# A nanobody against L-ornithine N(alpha)-acyltransferase

The surface this nanobody covers on L-ornithine N(alpha)-acyltransferase from Rhodobacterales is mostly helical, with a hydrophobic patch bordered by charged side chains and an N-terminal strand alongside. Every structure and every effect of a swap described here is inferred by computation, not measured.

Target: MLDKYNFDNFTVRLACDLEEIKAAQRLRYDVFIDEMGANPDFVNHNARLEIDKVDDYCDHLLLIDNNKLEKNMGVVGVYRLLPDHKLPSFSDYYSHEEYDLKNLKASGKKIMELSRSCVHKSYRGGTALTYLWAGLSKYVEYNKIEILFGVASFHGTDPSKIASPLSLLYYKYLAPSDLMVNAKSPNKQRMDLVDLHKIDRVEATKQIPSLIKAYLRIGGFVGKDAYIDRAFNTIDVCMVLDLERANLKRLSAYKKENYFND

Starting binder: QVQLVESGGGLVQAGGSLRLSCAASRSDGLIERMGWYRQAPGKQRELVADITILGSTNYADSVKGRFTIARDNAKNTAYLQMNSLKPEDTAVYYCNARVSYFLYVNLWGQGTQVTVSS

The predicted pose of the binder on its target:
């Protein structure tokens, strides 16, 4: 099982009891409900917990600030991880609610869903996130995951406000057919809203959330169509990263190209 | 995106010394391990030495006691001091780094020729 990582004043490890899972759920409440205005069905407003029915099957990778343990057990970041071997036969991935996952399930590869990715706003953009990534990387290696996937979100539900970044994703980063995931009706939203030649790539790229950029930078793809999630107050895309293809797209340091700017 | 910039290498007489250097141009993720592999003509690429961010080192048996790997974490740079060089050390030396940017990314340098004349 994944051991903990210690870097500076941070620890990265899996939640190992109910109180630590609740700490992840409190952070999710602070970020998704308080900050972003989500109102999903399973929120416990009295206890301030953002709860989801798949939480019981998932591993919860925590980023802990050891200098802030009195605040929410120090939990300042979480990635919720659901590898296929932990998914019960009577259940499905969170992303199933929004996307048809048949191609991923038929791939014969070990797949894992990443969901409920959140980092406390005070810790975004700093070095603390790289520690959470080290933990994620080791988890993926230990469990021999071959495909990482999951929904990633733009804030708000008005696609006209993010037409350029959605269109850029569609034109430049669409998944190949054997990895395609398709958004479900009736809330699916076409992504090709602006002609490619009219997109200001610099400005569109600034609007792309950092989780989506992280996938794309190492060779991830986006599924076909966005999904409007009114409960979470988001427009979602489904990201797919096939680790084998990502390795094939990596160039030597001598000849590197920036994947985002091509 | 992280790039590896290599320097050092060249031609040296047996018994001589060389020092290889490998710097990561940016550190968008945590560089957990840096090191060198080498490949002589007609042979498989083999690990020479590596060093973790915490300073733990690993050496191939064929270079133990002659080569020393070190790392400057502030500069994201690794150094391979090669002493008591033998003709069998002749190879292309490739810097390698394991970076945790979202997931593990394996980066390779362009390679540096080391030639040890008898």
């Amino acid at each position: 099982m994944l051991d903990k990582y210690n870097f500076d004043n941070f620890t990265v490890r899996l939640a190992c009891d109910l109180e630590e899972i609740k700490a992840a759920q409190r952070l999710r409440y602070d970020v998704f409900i308080d900050e972003m205005g989500a109102n999903p069905d399973f929120v416990n407003h009295n206890a301030r917990l953002e709860i989801d029915k798949v939480d019981d099957y998932c591993d919860h990778l925590l980023l802990i600030d050891n200098n802030k343990l009195e605040k929410n057990m120090g939990v300042v970041g979480v990635y919720r991880l659901l590898p296929d071997h932990k998914l019960p036969s009577f259940s499905d991935y969170y992303s199933h609610e929004e996307y048809d996952l048949k191609n991923l399930k038929a791939s014969g590869k070990k797949i894992m869903e990443l969901s409920r990715s959140c980092v406390h706003k005070s810790y975004r953009g700093g070095t603390a996130l790289t520690y959470l990534w080290a933990g994620l990387s080791k988890y993926v290696e230990y469990n021999k995951i071959e495909i990482l996937f999951g929904v990633a979100s733009f804030h708000g539900t008005d696609p006209s406000k993010i037409a350029s970044p959605l269109s850029l994703l569609y034109y430049k980063y669409l998944a190949p057919s054997d990895l395609m995931v398709n958004a479900k009706s009736p809330n699916k939203q076409r992504m090709d809203l602006v002609d490619l030649h009219k997109i200001d790539r610099v400005e569109a790229t600034k609007q792309i959330p950092s989780l989506i950029k992280a996938y794309l930078r190492i060779g991830g793809f986006v599924g076909k169509d966005a999904y409007i999630d009114r409960a979470f107050n988001t427009i979602d895309v489904c990201m797919v990263l096939d680790l084998e293809r990502a390795n094939l797209k990596r160039l030597s340091a001598y000849k590197k190209e920036n994947y985002f700017n091509d | 995106q992280v790039q590896l910039v290599e320097s050092g290498g060249g031609l040296v007489q047996a018994g001589g010394s060389l020092r290889l250097s490998c710097a990561a141009s940016r550190s968008d993720g945590l560089i957990e391990r840096m090191g060198w592999y080498r490949q002589a003509p007609g042979k498989q690429r083999e690990l020479v030495a590596d060093i973790t961010i915490l300073g733990s080192t690993n050496y191939a048996d064929s270079v133990k006691g002659r080569f020393t790997i070190a790392r400057d974490n502030a500069k994201n740079t690794a150094y391979l001091q090669m002493n008591s060089l033998k003709p069998e050390d002749t190879a292309v030396y490739y810097c390698n780094a394991r970076v945790s940017y979202f997931l593990y990314v394996n980066l390779w340098g362009q390679g540096t020729q080391v030639t040890v004349s008898s």

Numbering is sequential along each chain, without an antibody scheme. Initially, the binder's CDR3 lays Tyr101, Phe102 and Leu103 on the hydrophobic patch, while its Asp28 and Arg98 form salt bridges with the target's Arg217 and Glu141. Each round modifies the working design, the best so far, and is judged against it.

## CDR3 and the neighbouring loops

Round 1 swaps glutamate 32 to histidine, leucine 103 to glycine and valine 105 to lysine, and the binder is predicted to underperform the starting design. Leu103 lies among the target's Leu136, Val140, Leu148, Ile218, Leu241 and Leu243; glycine only grazes Tyr142. In a different pose, Lys105 loses the target's Arg250 and His32 hydrogen-bonds to the target's Asp56 backbone. Lost hydrophobic burial is a likely cost, and the swaps are dropped.

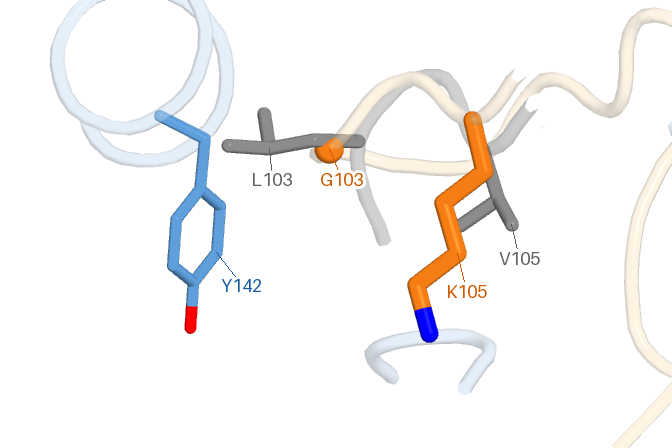
Leucine 103 to glycine and valine 105 to lysine near the target's Tyr142, with the old binder laid onto the new pose, old side chains gray, new ones orange and target residues blue. These views use one predicted model apiece and draw its polar contacts as dashes; the text counts only contacts that most of the models share.

When round 2 models leucine 54 to asparagine and leucine 103 to phenylalanine, the predicted complex is stabilized. Position 54 has no steady contact either way. Phe103 keeps the target's Ile218, Leu241 and Leu243, a greasy setting suited to a ring. As the pose shifts, its backbone hydrogen-bonds to the target's Ser137, replacing bonds from binder residues 102 and 104, and Tyr101 bonds to the target's Ala214 backbone. Both swaps carry forward.

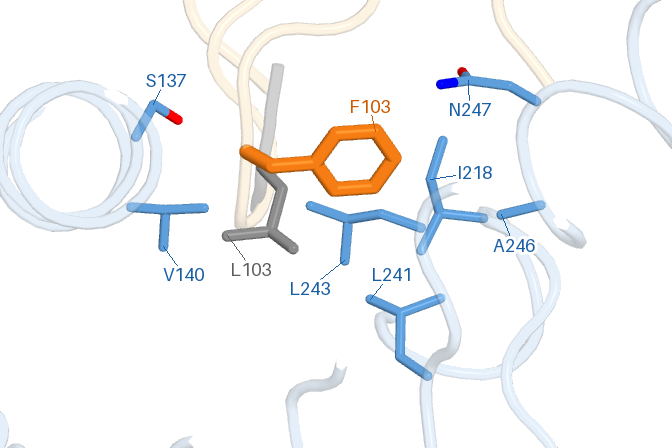
Leucine 103 to phenylalanine among the target's Ser137, Ile218, Leu241 and Leu243.

For round 3's variant, isoleucine 53 to tyrosine, valine 105 to isoleucine and asparagine 106 to serine, predicted binding strength grows. Two previously idle positions engage: Tyr53 packs against the target's aromatic Phe7 and Tyr131, and the Ser106 backbone hydrogen-bonds to its Arg250. Ile105 keeps Arg250 but leaves Ile218, and the binder's Asn54 reaches the target's Asn6 backbone. The broader footprint may explain the gain, and all three swaps stay.

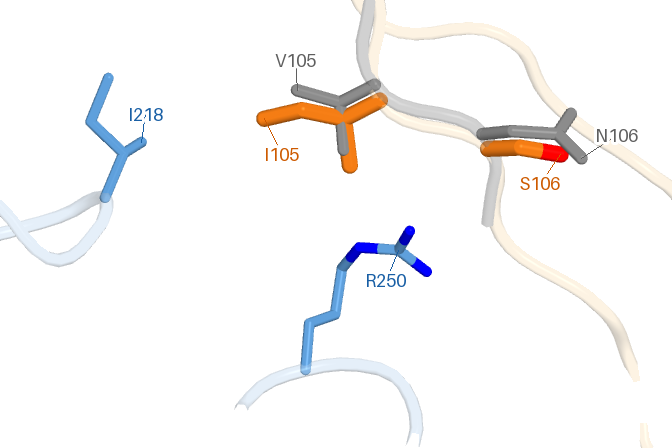
Valine 105 to isoleucine and asparagine 106 to serine beside the target's Ile218 and Arg250.

In round 4, introducing tyrosine 101 to valine and phenylalanine 102 to leucine decreases predicted affinity. Val101 still touches the target's Trp133 and Ile218 but loses the hydrogen bonds to Ser137 and Ala214. Leu102 no longer reaches the target's Leu148 or Leu241. The smaller side chains probably underfill the patch, so the rings remain.

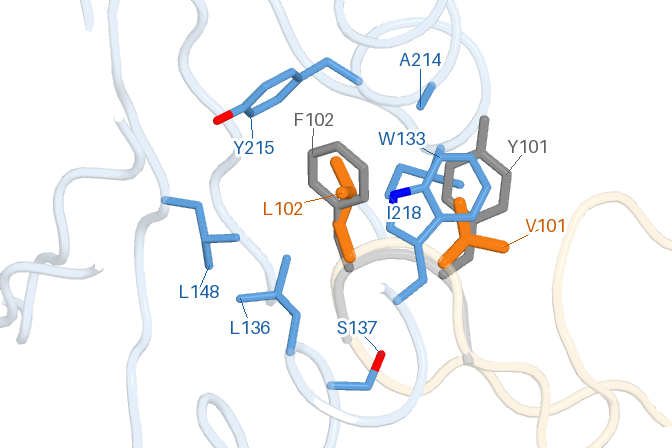
Tyrosine 101 to valine and phenylalanine 102 to leucine against the target's Trp133, Leu148, Ala214 and Ile218.

Round 5's changes, glycine 29 to leucine, leucine 30 to threonine and isoleucine 105 to leucine, sharply decrease predicted affinity and are discarded. The variant cannot be placed reliably, leaving no new contacts to read. In the working design Leu30 rests on the target's Phe7 and Tyr131, which a small polar threonine might cover poorly, but any of the swaps could be responsible.

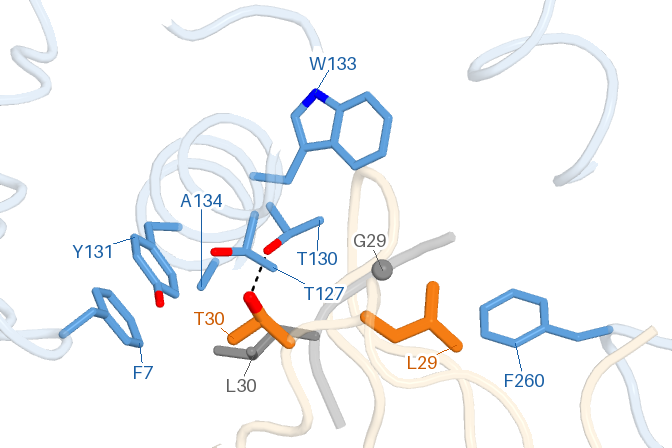
Glycine 29 to leucine and leucine 30 to threonine near the target's Phe7, Thr130, Tyr131 and Trp133.

With round 6's glutamate 32 to phenylalanine, serine 100 to tryptophan and tyrosine 101 to valine, the binder is expected to fall far below the working design, which stands. No dependable pose emerges. The swaps remove Glu32's hydrogen bond to the target's Tyr5 and Tyr101's ring, and tryptophan may not fit where serine sits against the target's Ala134.

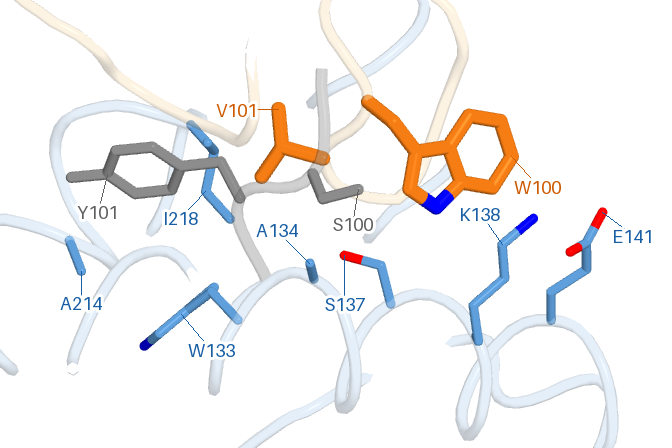
Serine 100 to tryptophan and tyrosine 101 to valine near the target's Trp133, Ala134 and Ile218.

## The pocket and its rim

Round 7 models phenylalanine 102 to leucine with tyrosine 104 to phenylalanine, and the computed complex is destabilized. Leu102 again falls short of the target's Leu148, and neighbouring Tyr101 loses its bond to Ala214. Phe104 keeps the packing on the target's Ser137, Lys138 and Glu141 but has no hydroxyl for Tyr5. Leucine's shorter reach is a suspect, and the pair is dropped.

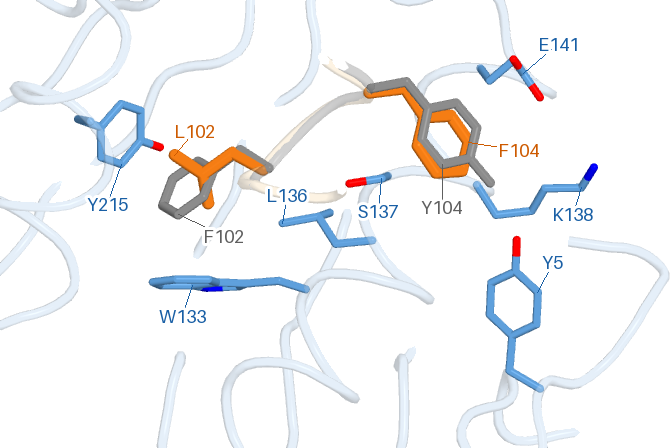
Phenylalanine 102 to leucine and tyrosine 104 to phenylalanine with the target's Tyr5, Trp133, Lys138 and Tyr215.

For tyrosine 101 to valine with phenylalanine 103 to valine, in round 8, predicted binding strength shrinks. Val101 again forfeits its hydrogen bonds, while Val103 trades the target's Ile218 for Val140. Farther along, the binder's Ser106 and Trp108 lose backbone bonds to the target's Arg250 and Tyr254. Less bulk seems to seat the loop less well, and neither swap is kept.

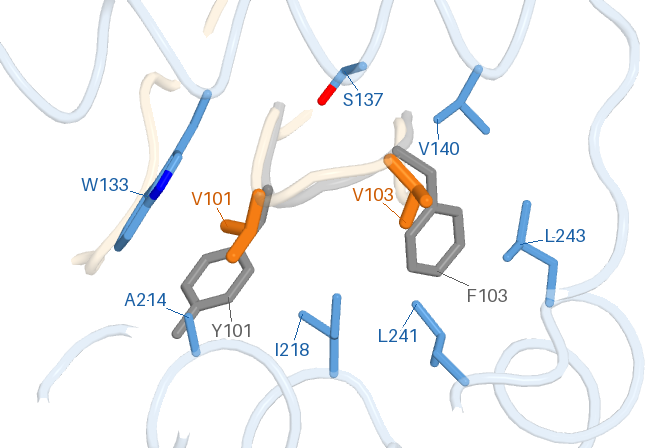
Tyrosine 101 and phenylalanine 103, each to valine, by the target's Trp133, Val140, Ile218 and Leu241.

Round 9 introduces glutamate 32 to isoleucine, serine 100 to alanine and tyrosine 104 to phenylalanine, increasing predicted affinity. Ile32 gives up a hydrogen bond to the target's Tyr5 but packs on both Tyr5 and Phe7, plausibly suiting those rings better than a charge does. Ala100 stays against the target's Ala134. Phe104 packs as in round 7, so its missing hydroxyl looks tolerable. All three join the working design.

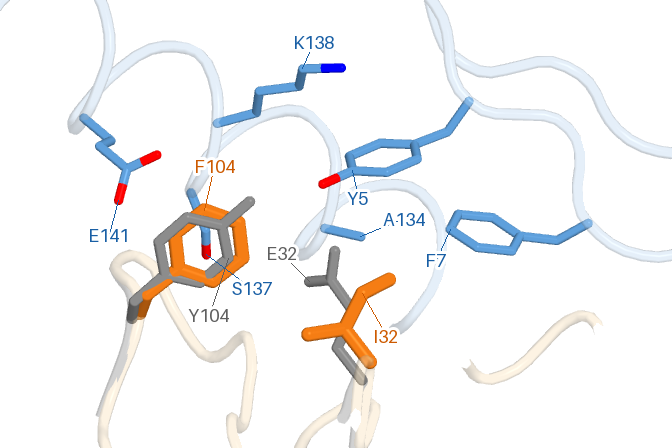
Glutamate 32 to isoleucine and tyrosine 104 to phenylalanine beside the target's Tyr5, Phe7, Lys138 and Glu141.

## The N-terminal strand and the interface edges

In round 10, tyrosine 53 to isoleucine with isoleucine 105 to glutamate greatly decreases predicted affinity. Ile53 keeps the target's Phe7 but loses both packing and a hydrogen bond with Tyr131. Glu105 forms a salt bridge with the target's Arg250 while abandoning Ile218. An exposed ion pair apparently cannot repay the lost packing, and the swaps are set aside.

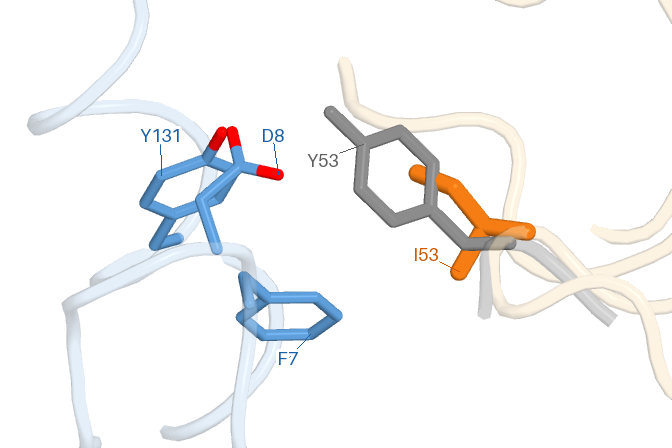
Tyrosine 53 to isoleucine near the target's Phe7, Asp8 and Tyr131.

Given round 11's glycine 29 to isoleucine, leucine 30 to valine and isoleucine 32 to phenylalanine, the binder is predicted to trail the working design by a wide margin. Ile29 hardly meets the target, Val30 keeps leucine's partners, and Phe32 exchanges the target's Phe7 for Lys138. The pose shifts, pulling Tyr53 off the target's Tyr131 and Tyr101 off its Trp133. Reshaping CDR1 may thus unsettle the other loops; nothing carries forward.

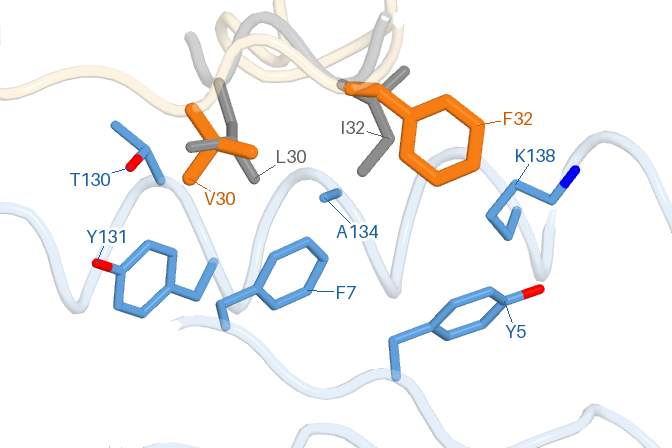
Leucine 30 to valine and isoleucine 32 to phenylalanine against the target's Tyr5, Phe7, Tyr131 and Lys138.

Modelling aspartate 28 to tryptophan and tyrosine 53 to glutamate in round 12 destabilizes the predicted complex. Trp28 packs on the target's Arg217, as aspartate does. Glu53 keeps Phe7 but loses Tyr131, and the binder's Leu30 and Ile32 also shed contacts. Together with round 10, this suggests that the ring at 53 supports the aromatic cluster. Both swaps are dropped.

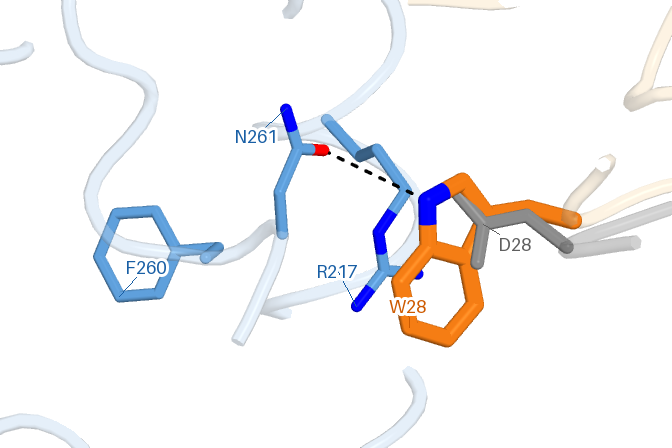
Aspartate 28 to tryptophan beside the target's Arg217, Phe260 and Asn261.

For round 13's phenylalanine 104 to aspartate and leucine 107 to tryptophan, predicted binding strength shrinks steeply. Asp104 hydrogen-bonds to the target's Ser137, but replaces a well-packed ring with a negative charge near Glu141, where repulsion is likely. Trp107 leans more fully on the target's Arg250, while Ile32 comes away from Tyr5 and Phe7. The working design is unchanged.

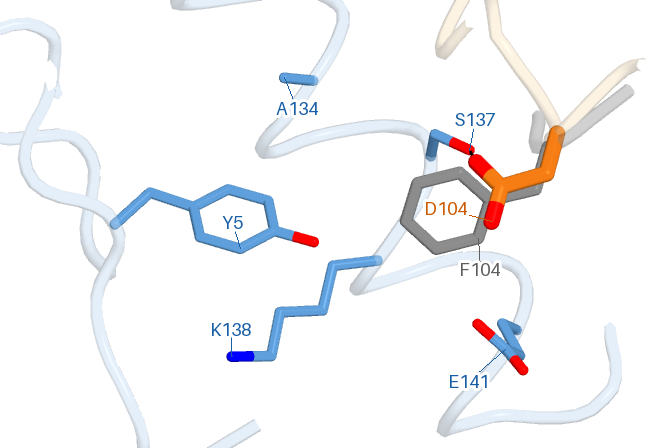
Phenylalanine 104 to aspartate near the target's Ser137, Lys138 and Glu141.

## CDR1 and the start of CDR3

Round 14 introduces isoleucine 32 to leucine, arginine 98 to tyrosine and tyrosine 101 to tryptophan, lowering predicted affinity so far that no trustworthy pose remains. Tyrosine cannot reproduce Arg98's salt bridge with the target's Glu141, and tryptophan lacks Tyr101's hydroxyl. Either might matter, but the effects cannot be separated and the set is discarded.

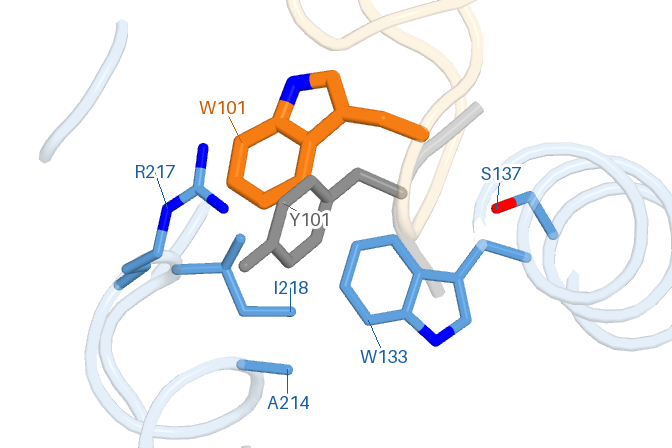
Tyrosine 101 to tryptophan by the target's Trp133, Ala214, Arg217 and Ile218.

Round 15's changes, leucine 30 to asparagine, tyrosine 101 to valine and isoleucine 105 to methionine, heavily decrease predicted affinity and are not kept. The pose is too uncertain to interpret. Presumably it hurts to disturb Leu30 on the target's Tyr131, Tyr101 on Trp133 and Ile105 on Ile218 all at once.

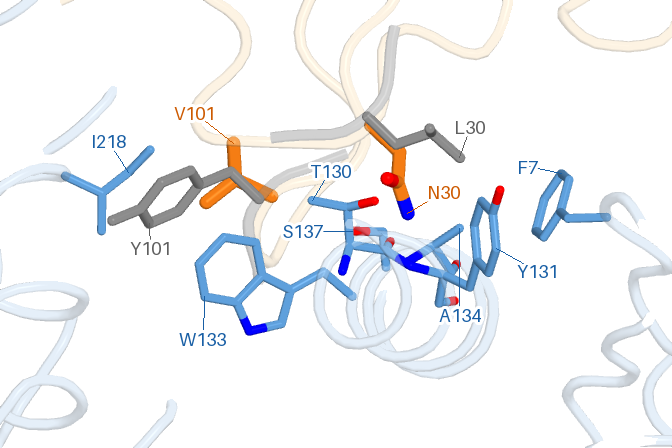
Leucine 30 to asparagine and tyrosine 101 to valine near the target's Phe7, Tyr131 and Trp133, with the variant laid onto the earlier pose.

With isoleucine 32 to valine and alanine 100 to glutamate, round 16's binder is expected to underperform the working design badly, and both swaps are dropped. Again there is no reliable placement. Valine offers less surface to the target's Tyr5 and Phe7, and glutamate could force bulk and charge against its Ala134.

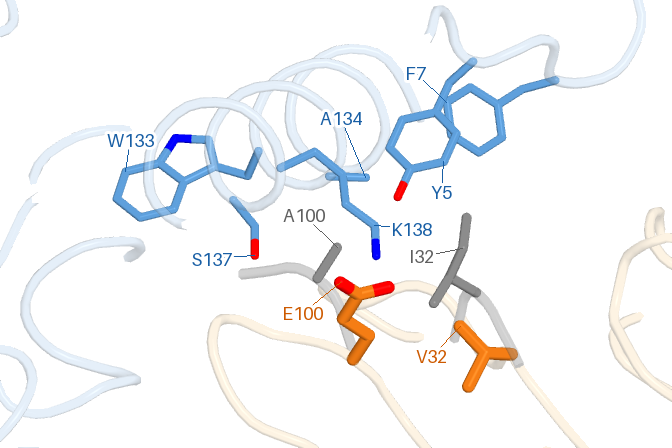
Isoleucine 32 to valine and alanine 100 to glutamate near the target's Tyr5, Phe7 and Ala134.

## What the surface asks of a binder

The best design comes from round 9 and combines the swaps of rounds 2, 3 and 9. Its modelled interface is confident, and it is predicted to bind far better than the start.

Final binder: QVQLVESGGGLVQAGGSLRLSCAASRSDGLIIRMGWYRQAPGKQRELVADITYNGSTNYADSVKGRFTIARDNAKNTAYLQMNSLKPEDTAVYYCNARVAYFFFISLWGQGTQVTVSS

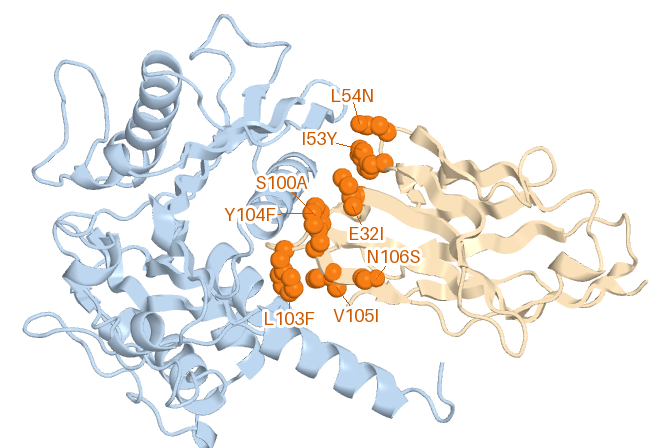
The final complex, with the target pale blue, the binder pale orange and side chains that differ from the start as orange spheres.

Because swaps come in groups, single-position preferences are inferences. The predictions favor an aromatic CDR3 core: Tyr101 against the target's Trp133 and bonded to Ala214 and Arg217, Phe102 reaching Leu148 and Tyr215, and Phe103 on Ile218, Leu241 and Leu243. Around it they favor a small residue at binder position 100, an uncharged ring at 104, Arg98 opposite the target's Glu141, and Ile105 and Ser106 by its Arg250.

On the target's Tyr5, Phe7 and Tyr131, the predictions favor the binder's Leu30, Ile32 and Tyr53, with Gly29 left alone. Shape appears to matter, since variants with leucine, valine or phenylalanine at 32 all fare poorly, albeit alongside other swaps. They argue against shrinking the core rings, crowding position 100, placing an acid beside the target's Glu141, or trading hydrophobic packing for a peripheral salt bridge.